Nanobody variants against a PAS domain-containing protein from Echinicola

The starting design was a nanobody (VHH) that lay against loops and short helical and strand segments of a PAS domain-containing protein from Echinicola, using all three CDRs and part of its framework. All structures and binding changes were computed from predicted interfaces, and none was measured.

Target sequence: MISNKQLKYSHKKTPLKCWDIYIQSVFSKKLPSSLEKDQATLEYFESRFNWSTGLDMLKESYDALVLTDLNESILWVNQGFQKMTGYVPQFAIGKKPSFLQGEDTSPLALRDFKKKLAVDSPFRLKLINYKFDQSPYLCEIHIFPMKNESGNTSHLLALETEI

Starting sequence: QVQLQESGGGLVQAGGSLRLSCAASGNLDDDYQMGWYRQAPGKERELVAGILGEDVAQYADSVKGRFTISRDNAKNTVYLQMNSLKPEDTAVYYCAVARLPTGGPFRRTTYWGQGTQVTVSS

Predicted complex (target, then binder):
């Protein structure tokens, strides 16, 4: 298995050169699904960080993905995060997701979040967050502790849905 | 408290250009978001362009390639360069500064300017 898990069709012979060029032109206008891009990126991180947890959570429905370290510093967000929140990845990376909170974000929901983090198991919560244009939205967040080979949580992966 | 002083609006013919300015009082750290919004009659206020920190800019699709937002941190001033103006750009333009939460008690606070009229005639 190639460690970067991007075994492109360039390592497999395409059946038809001219037809393949035409098909690539059509596909460039119909980009691969966001799930395929998200899967490939998270497989890269899985290999880099030696996660034992696996990526089966990606079978669930989501609008956005957020990957953080244990200090909640954002390492990566998917394209759906920008669509949902309006914030570009360049701004979000290095920040804590709390920058999305605002006046209507429930203090009780935030306390519940902190308690559930300590359990070190997947959990869900709902928070009101704020978009770049400052409009509020209700976000359902499904948090997955990502464990390394030693069984220790090394990262948090959030699957987020605007509801 | 943050106070905003807007300038640069006016009447311009289609295809023309205007530059809006918004000076903010006080010190703004990296946790402030600055931007321009607009509101046409009978419509809701919409984001036009925003800037985060020194150089991360975002634009509404309707203005990409025509408008450029920039920031002069020494003057705490944000600019909106508007080129190739269209009648559909006619609106009151508002500057806004939003303080984003820093991890303590959550206080997303947004300060708005009074607005400046931009009118694009055909």
């Amino acid at each position: 298995m190639i460690s970067n898990k991007q075994l492109k069709y360039s390592h497999k012979k395409t059946p038809l050169k001219c037809w393949d060029i035409y098909i690539q032109s059509v596909f460039s206008k119909k980009l691969p699904s966001s799930l395929e891009k998200d899967q490939a990126t998270l497989e890269y991180f899985e290999s880099r960080f030696n996660w034992s947890t696996g990526l089966d959570m990606l079978k669930e429905s989501y609008d956005a993905l957020v990957l953080t370290d244990l200090n909640e510093s954002i390492l990566w967000v998917n394209q759906g995060f920008q669509k949902m929140t309006g914030y570009v990845p360049q701004f979000a990376i290095g920040k804590k997701p709390s920058f999305l909170q605002g006046e209507d974000t429930s203090p009780l929901a935030l306390r519940d979040f902190k308690k559930k983090l300590a359990v070190d198991s997947p959990f869900r919560l709902k928070l009101i967050n704020y978009k770049f244009d400052q409009s509020p939205y209700l976000c359902e967040i499904h948090i997955f502790p990502m464990k390394n080979e030693s069984g220790n949580t090394s990262h948090l992966l959030a699957l987020e849905t605007e509801i | 408290q943050v106070q905003l002083q807007e300038s640069g609006g006016g009447l311009v013919q289609a295809g023309g250009s205007l530059r809006l300015s918004c000076a903010a009082s006080g010190n703004l750290d990296d946790d402030y978001q600055m931007g321009w919004y607009r509101q046409a009659p009978g419509k809701e206020r919409e984001l036009v362009a925003g800037i985060l920190g020194e150089d991360v800019a975002q634009y509404a699709d309707s203005v990409k390639g025509r408008f450029t937002i920039s920031r002069d941190n020494a003057k705490n001033t944000v600019y909106l360069q508007m080129n190739s103006l269209k009648p559909e750009d006619t609106a009151v333009y508002y500057c806004a500064v939003a303080r984003l939460p820093t991890g303590g008690p959550f206080r997303r606070t947004t300060y708005w300017g009074q607005g400046t009229q931009v009118t694009v005639s055909s």

Numbering is sequential along each chain, not by an antibody scheme, and residues not marked as the target's belong to the binder. Gln33 (CDR1) and Leu52 (CDR2) sat against target Tyr87 and Phe132, with Leu52 also reaching target Phe91. Arg108 (CDR3) hydrogen-bonded to target Tyr87 and nearby backbone, while framework Tyr37 and Leu47 rested on target Asp133. Each variant was built from, and compared with, the best design so far, called the incumbent.

1. The predicted binding change for p.Ala98Val with p.Pro105Gly, both in CDR3, was an increase, and both were kept. Ala98 had only grazed target Gln134, whereas the larger valine packed against it, although Thr110 lost its hydrogen bond there. Position 105 had no stable contact either way. Better packing or a freer loop may have contributed.

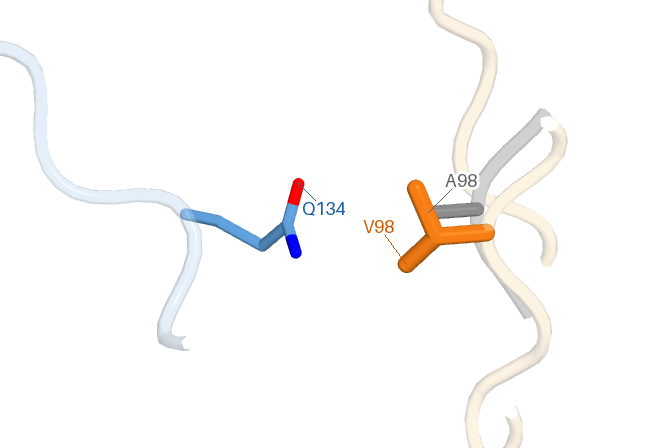
The edit p.Ala98Val beside target Gln134, with the old side chain gray, the new one orange and the target blue. Each close-up shows one of several predicted models, with close polar atoms joined by dashes; the discussion ignores those that don't recur across predictions.

2. Together, p.Val56Ile, p.Gln58Lys, p.Val98Arg and p.Pro101Asp were predicted to make a far looser binder, so the incumbent stayed. No reliable pose emerged. Val98 and Pro101 had lain against target Gln134 and Phe99, respectively, and charged replacements may have suited those packing sites poorly.

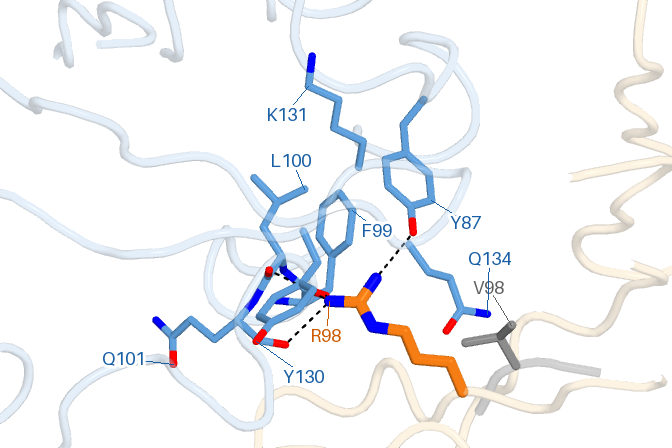
The edit p.Val98Arg among target residues including Tyr87, Tyr130 and Gln134.

3. With p.Asp31Ile and p.Val56Ile, the target was expected to be held about equally tightly, and neither was kept. In CDR1, isoleucine removed the salt bridge from Asp31 to target Lys95. In CDR2, Ile56 met target Gln90 and Phe91 instead of target Val88, and elsewhere Thr110 regained its bond to target Gln134. Gains and losses may have cancelled.

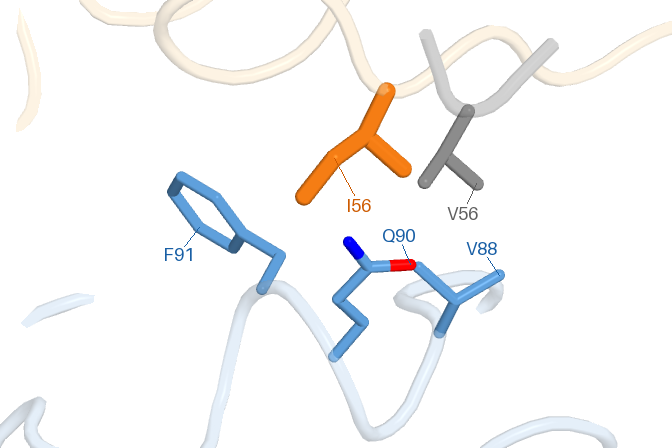
The edit p.Val56Ile with target Val88, Gln90 and Phe91.

4. For p.Val56Ile, p.Ala57Thr, p.Gln58Lys and p.Pro101Asn, the computed change was an increase in binding, and the variant became the incumbent. Ile56 spanned target Val88, Gln90 and Phe91, Thr57 had no lasting contact, and position 58 lost a hydrogen bond to target Gly86. The Asn101 backbone bonded to target Ser98 and Phe99, and that of Thr102 to target Lys96. Replacing proline, which is rigid and lacks an amide hydrogen, plausibly allowed this pairing.

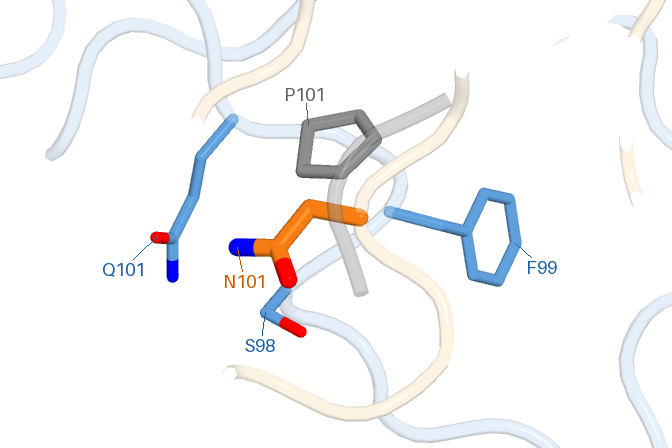
The edit p.Pro101Asn with target Ser98, Phe99 and Gln101.

5. The edits p.Asp31Ile, p.Asn101Asp, p.Thr102Pro and p.Gly103Ala left the modelled binder neither appreciably tighter nor looser, and were dropped. Residues 101 to 103 let go of the target, and the salt bridge to target Lys95 disappeared. Tyr32 instead engaged target Tyr87, Phe91 and Phe99, perhaps compensating.

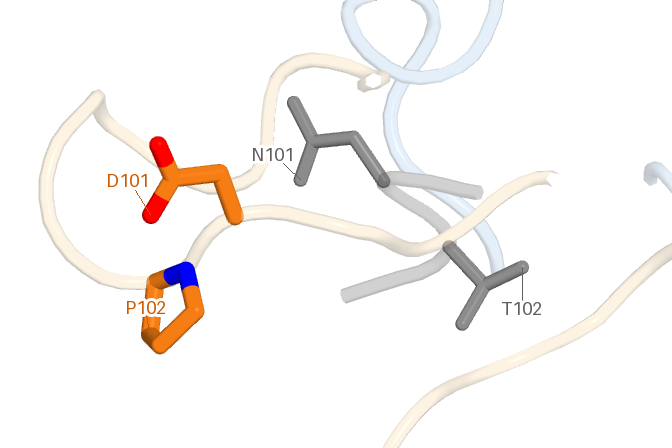
The edits p.Thr102Pro and p.Asn101Asp, with the old binder laid onto the new pose and no target residue near enough to draw.

6. Had p.Gln33Pro and p.Asn101Asp been adopted, the predicted hold on the target would have been far weaker, so both were rejected. The variant could not be placed reliably. Proline could not supply the hydrogen bonds from Gln33 to target Tyr87 and the backbone of target Phe132. This seemed the likelier cause, as variant 5 had tolerated Asp101.

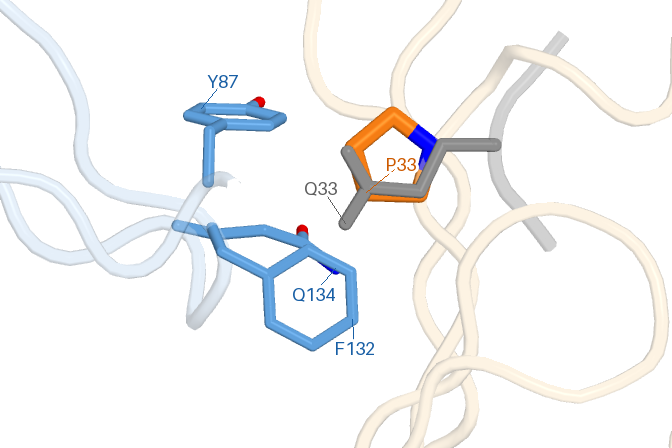
The edit p.Gln33Pro with target Tyr87, Phe132 and Gln134.

7. The predicted change for p.Leu52Ser, p.Thr102Trp and p.Gly104Leu was a large decrease in binding, and the incumbent stood. With the pose uncertain, causes could only be inferred. Small, polar serine probably could not replace leucine against target Tyr87, Phe91 and Phe132, while the bulky CDR3 replacements may have disturbed backbone bonds to target Lys96 and Ser98.

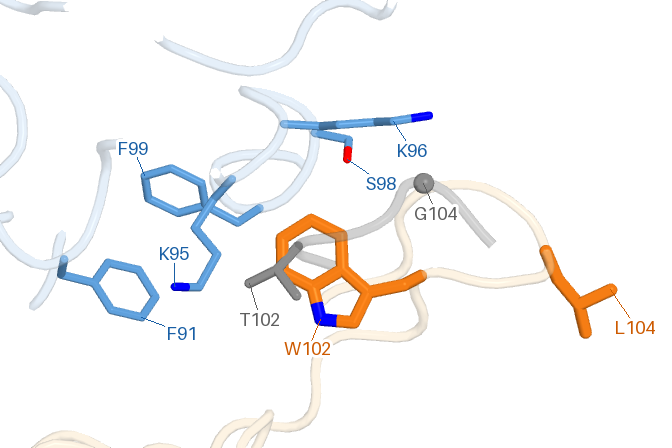
The edits p.Thr102Trp and p.Gly104Leu, laid onto the earlier design's pose, near target Lys95, Lys96, Ser98 and Phe99.

8. The CDR1 edits p.Leu28Thr and p.Asp31Ile were predicted to make a tighter binder, and both were carried forward. Neither new residue held a steady contact, and the salt bridge to target Lys95 was lost. Tyr32 settled against target Phe91 and Phe99, while Ile56 and Leu100 left target Phe91. Variant 5 had shifted similarly without benefit, so the contacts did not fully explain the gain.

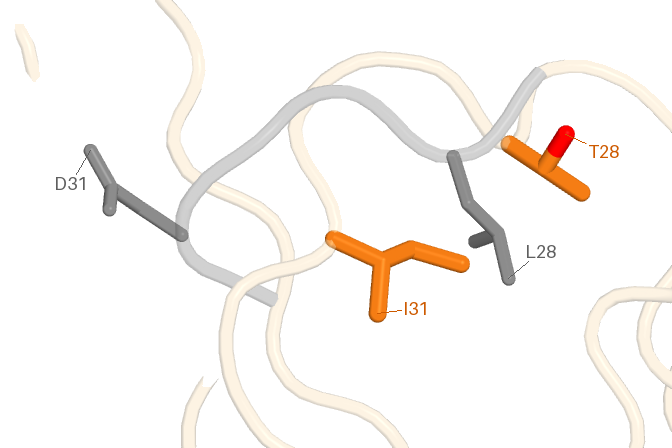
The edits p.Asp31Ile and p.Leu28Thr, with the old binder laid onto the new pose and no target residue within drawing range.

9. With p.Gln33Ser and p.Gly105Glu, the target was expected to be held far more weakly, and both were discarded. Ser33 only brushed target Phe132 and lost glutamine's hydrogen bonds to it and to target Tyr87, suggesting that a polar group here also needed reach. Glu105 found no stable partner and may have added to the loss.

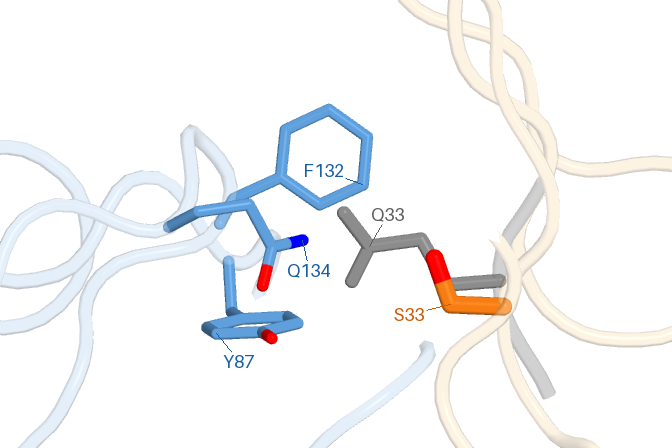
The edit p.Gln33Ser with target Tyr87, Phe132 and Gln134.

10. For the CDR3 edits p.Leu100Phe, p.Gly105Arg, p.Arg107Lys and p.Thr110Met, computed binding fell sharply, and none was kept. Phe100 still lay against target Phe99, and Arg105 had no steady contact. Lys107 lost the hydrogen bonds that arginine had made to the backbone of target Gly102 and Thr105, and Met110 lost threonine's bond to target Gln134. Packing alone apparently could not replace these polar contacts.

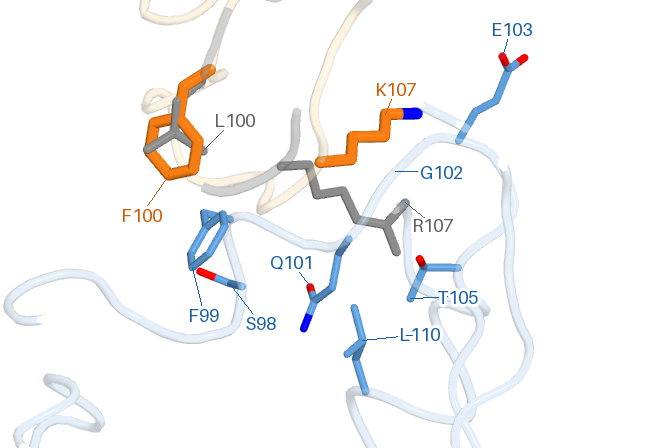
The edits p.Arg107Lys and p.Leu100Phe near target Phe99, Gly102 and Thr105.

11. Combining p.Ile51Pro, p.Val98Ile, p.Gly105Phe and p.Phe106Leu gave a far looser predicted binder, leaving the incumbent in place. No dependable pose was found. The replaced residues had touched the target only lightly, apart from a backbone bond from Phe106 to target Ser98. Proline may have distorted the strand carrying Leu52, or Phe105 may have crowded CDR3.

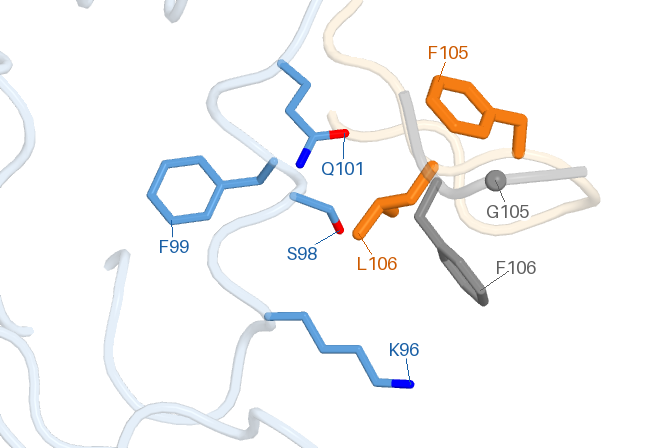
The edits p.Phe106Leu and p.Gly105Phe with target Lys96, Ser98, Phe99 and Gln101.

12. With p.Tyr32Phe, p.Thr102Pro and p.Phe106Gly, the target was expected to be held more tightly, and this variant became the incumbent. Lacking the hydroxyl, Phe32 gave up a bond to the backbone of target Phe99 but nestled against target Tyr87, Phe91 and Phe99. Arg108 bonded to that backbone instead, possibly a better division of nonpolar and polar roles. Gly106 kept the backbone bond to target Ser98, Pro102 made no stable contact, and Arg107 gained packing against target Gln101 and Leu110.

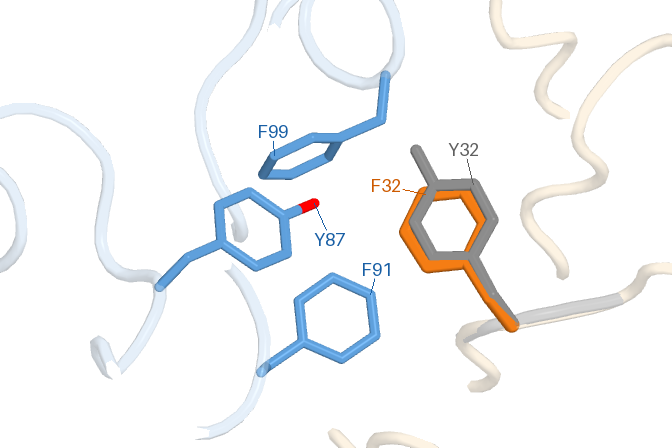
The edit p.Tyr32Phe with target Tyr87, Phe91 and Phe99.

13. The predicted binding change for p.Phe32Tyr with p.Lys58Asn was a decrease, and neither was retained. Tyr32 left target Tyr87 and reclaimed the backbone of target Phe99 from Arg108, consistent with competition for that site. Asn58 also lost the bond that lysine by then made to the backbone of target Gly86, so either edit could have been responsible.

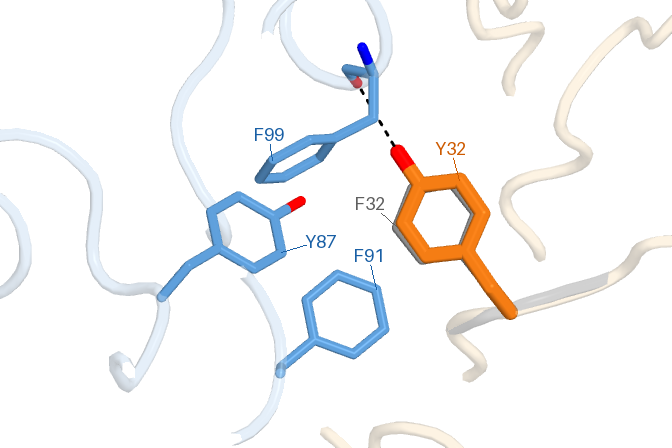
The edit p.Phe32Tyr with target Tyr87, Phe91 and Phe99.

14. The edits p.Leu52Phe, p.Gly105Asp, p.Arg108Lys and p.Thr110Asn made the modelled binder far looser and were rejected. The complex had no trustworthy pose. Arg108 had bonded to target Tyr87 and Gln134 and to the backbone of target Phe99, Tyr130 and Lys131. Lysine's single amino group probably could not sustain that network, though the other edits also altered contacting residues.

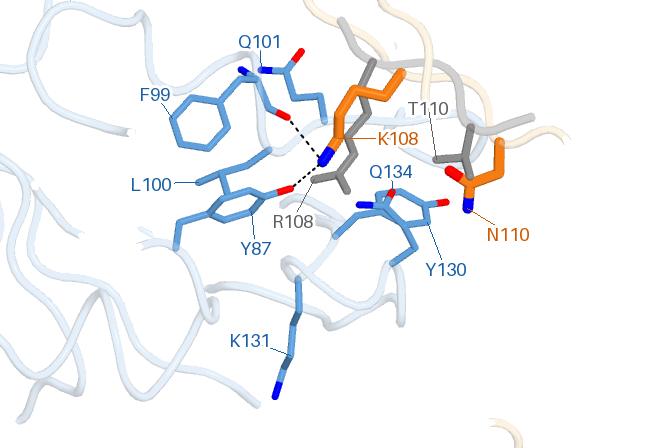
The edits p.Arg108Lys and p.Thr110Asn near target Tyr87, Phe99, Tyr130, Lys131 and Gln134.

15. Had p.Gly50Met, p.Leu52Ile and p.Gly106Val been adopted, the predicted hold would have been far weaker, so the incumbent remained. Ile52 kept leucine's aromatic partners, but Val106 lost the backbone bond to target Ser98. Met50 only skimmed target Phe132, where Gln33 lost its packing and Tyr37 its hydrogen bond. Added bulk in CDR2 may have displaced that target loop.

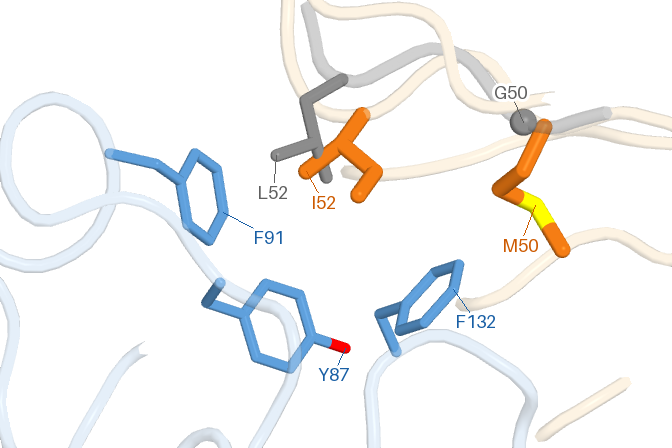
The edits p.Leu52Ile and p.Gly50Met with target Tyr87, Phe91 and Phe132.

16. For p.Lys58Arg, p.Gly105Ser and p.Gly106Glu, computed binding was essentially unchanged, and the edits were not kept. Arg58 reproduced lysine's contacts with target Gly86 and Phe132. Glu106 added a salt bridge to target Lys96, perhaps offset as position 105 lost its bond to target Ser98 and Phe32 left target Tyr87.

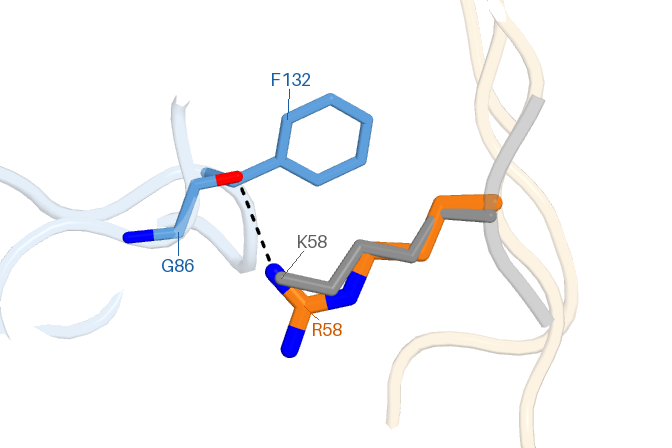
The edit p.Lys58Arg with target Gly86 and Phe132.

17. Together, p.Val98Ile and p.Gly106Phe were predicted to make a looser binder, and both were dropped. Ile98 packed against target Gln134 while Thr110 ceased to, and Phe106 preserved the backbone bond to target Ser98. This modest exchange did not clearly explain the loss.

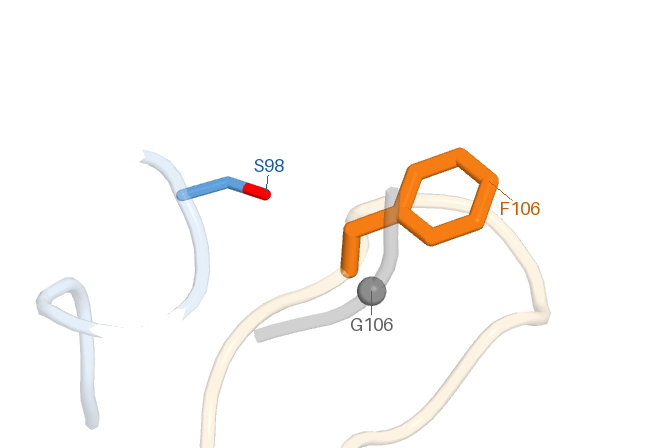
The edit p.Gly106Phe beside target Ser98.

18. With p.Gly50Leu, p.Leu52Met and p.Gly106Leu, the target was expected to be held far more weakly, and the incumbent was retained. No convincing pose resulted. As in variant 15, a large side chain at position 50 may have crowded target Phe132, but both variants also changed positions 52 and 106.

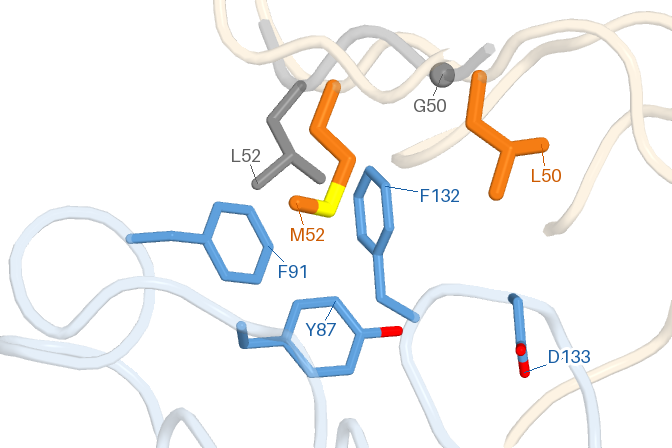
The edits p.Leu52Met and p.Gly50Leu with target Tyr87, Phe91, Phe132 and Asp133.

The best design was variant 12, which also carried the edits of variants 1, 4 and 8. It was predicted to bind far better than the starting design, with a confidently modelled interface.

Final sequence: QVQLQESGGGLVQAGGSLRLSCAASGNTDDIFQMGWYRQAPGKERELVAGILGEDITKYADSVKGRFTISRDNAKNTVYLQMNSLKPEDTAVYYCAVVRLNPGGGGRRTTYWGQGTQVTVSS

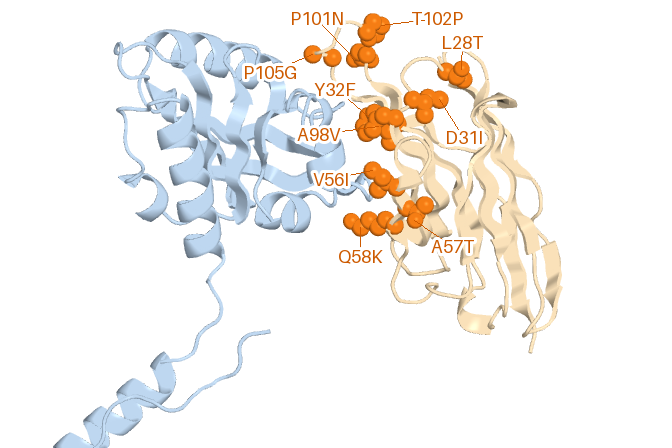
The whole final complex, with the target pale blue, the binder pale orange and side chains that differ from the start as orange spheres.

Overall, the predictions favored nonpolar side chains, Phe32 and Leu52, against the aromatic patch of target Tyr87, Phe91, Phe99 and Phe132, flanked by the long hydrogen-bonding side chains of Gln33 and Arg108. Around this core they favored Arg107 reaching the target backbone, Tyr37 and Thr110 bonding to target Gln134, Ile56 against target Val88, and lysine or arginine at position 58. Glycines at 105 and 106 offered their backbones to target Ser98, although serine and glutamate there were tolerated together. Salt bridges to target Lys95 or Lys96 appeared dispensable.

The predictions disfavored variants that put serine or proline at 33, replaced Leu52, exchanged Arg107 or Arg108 for lysine, or introduced bulk at 50 or proline at 51. Because every variant combined edits, these preferences for single positions remained inferences.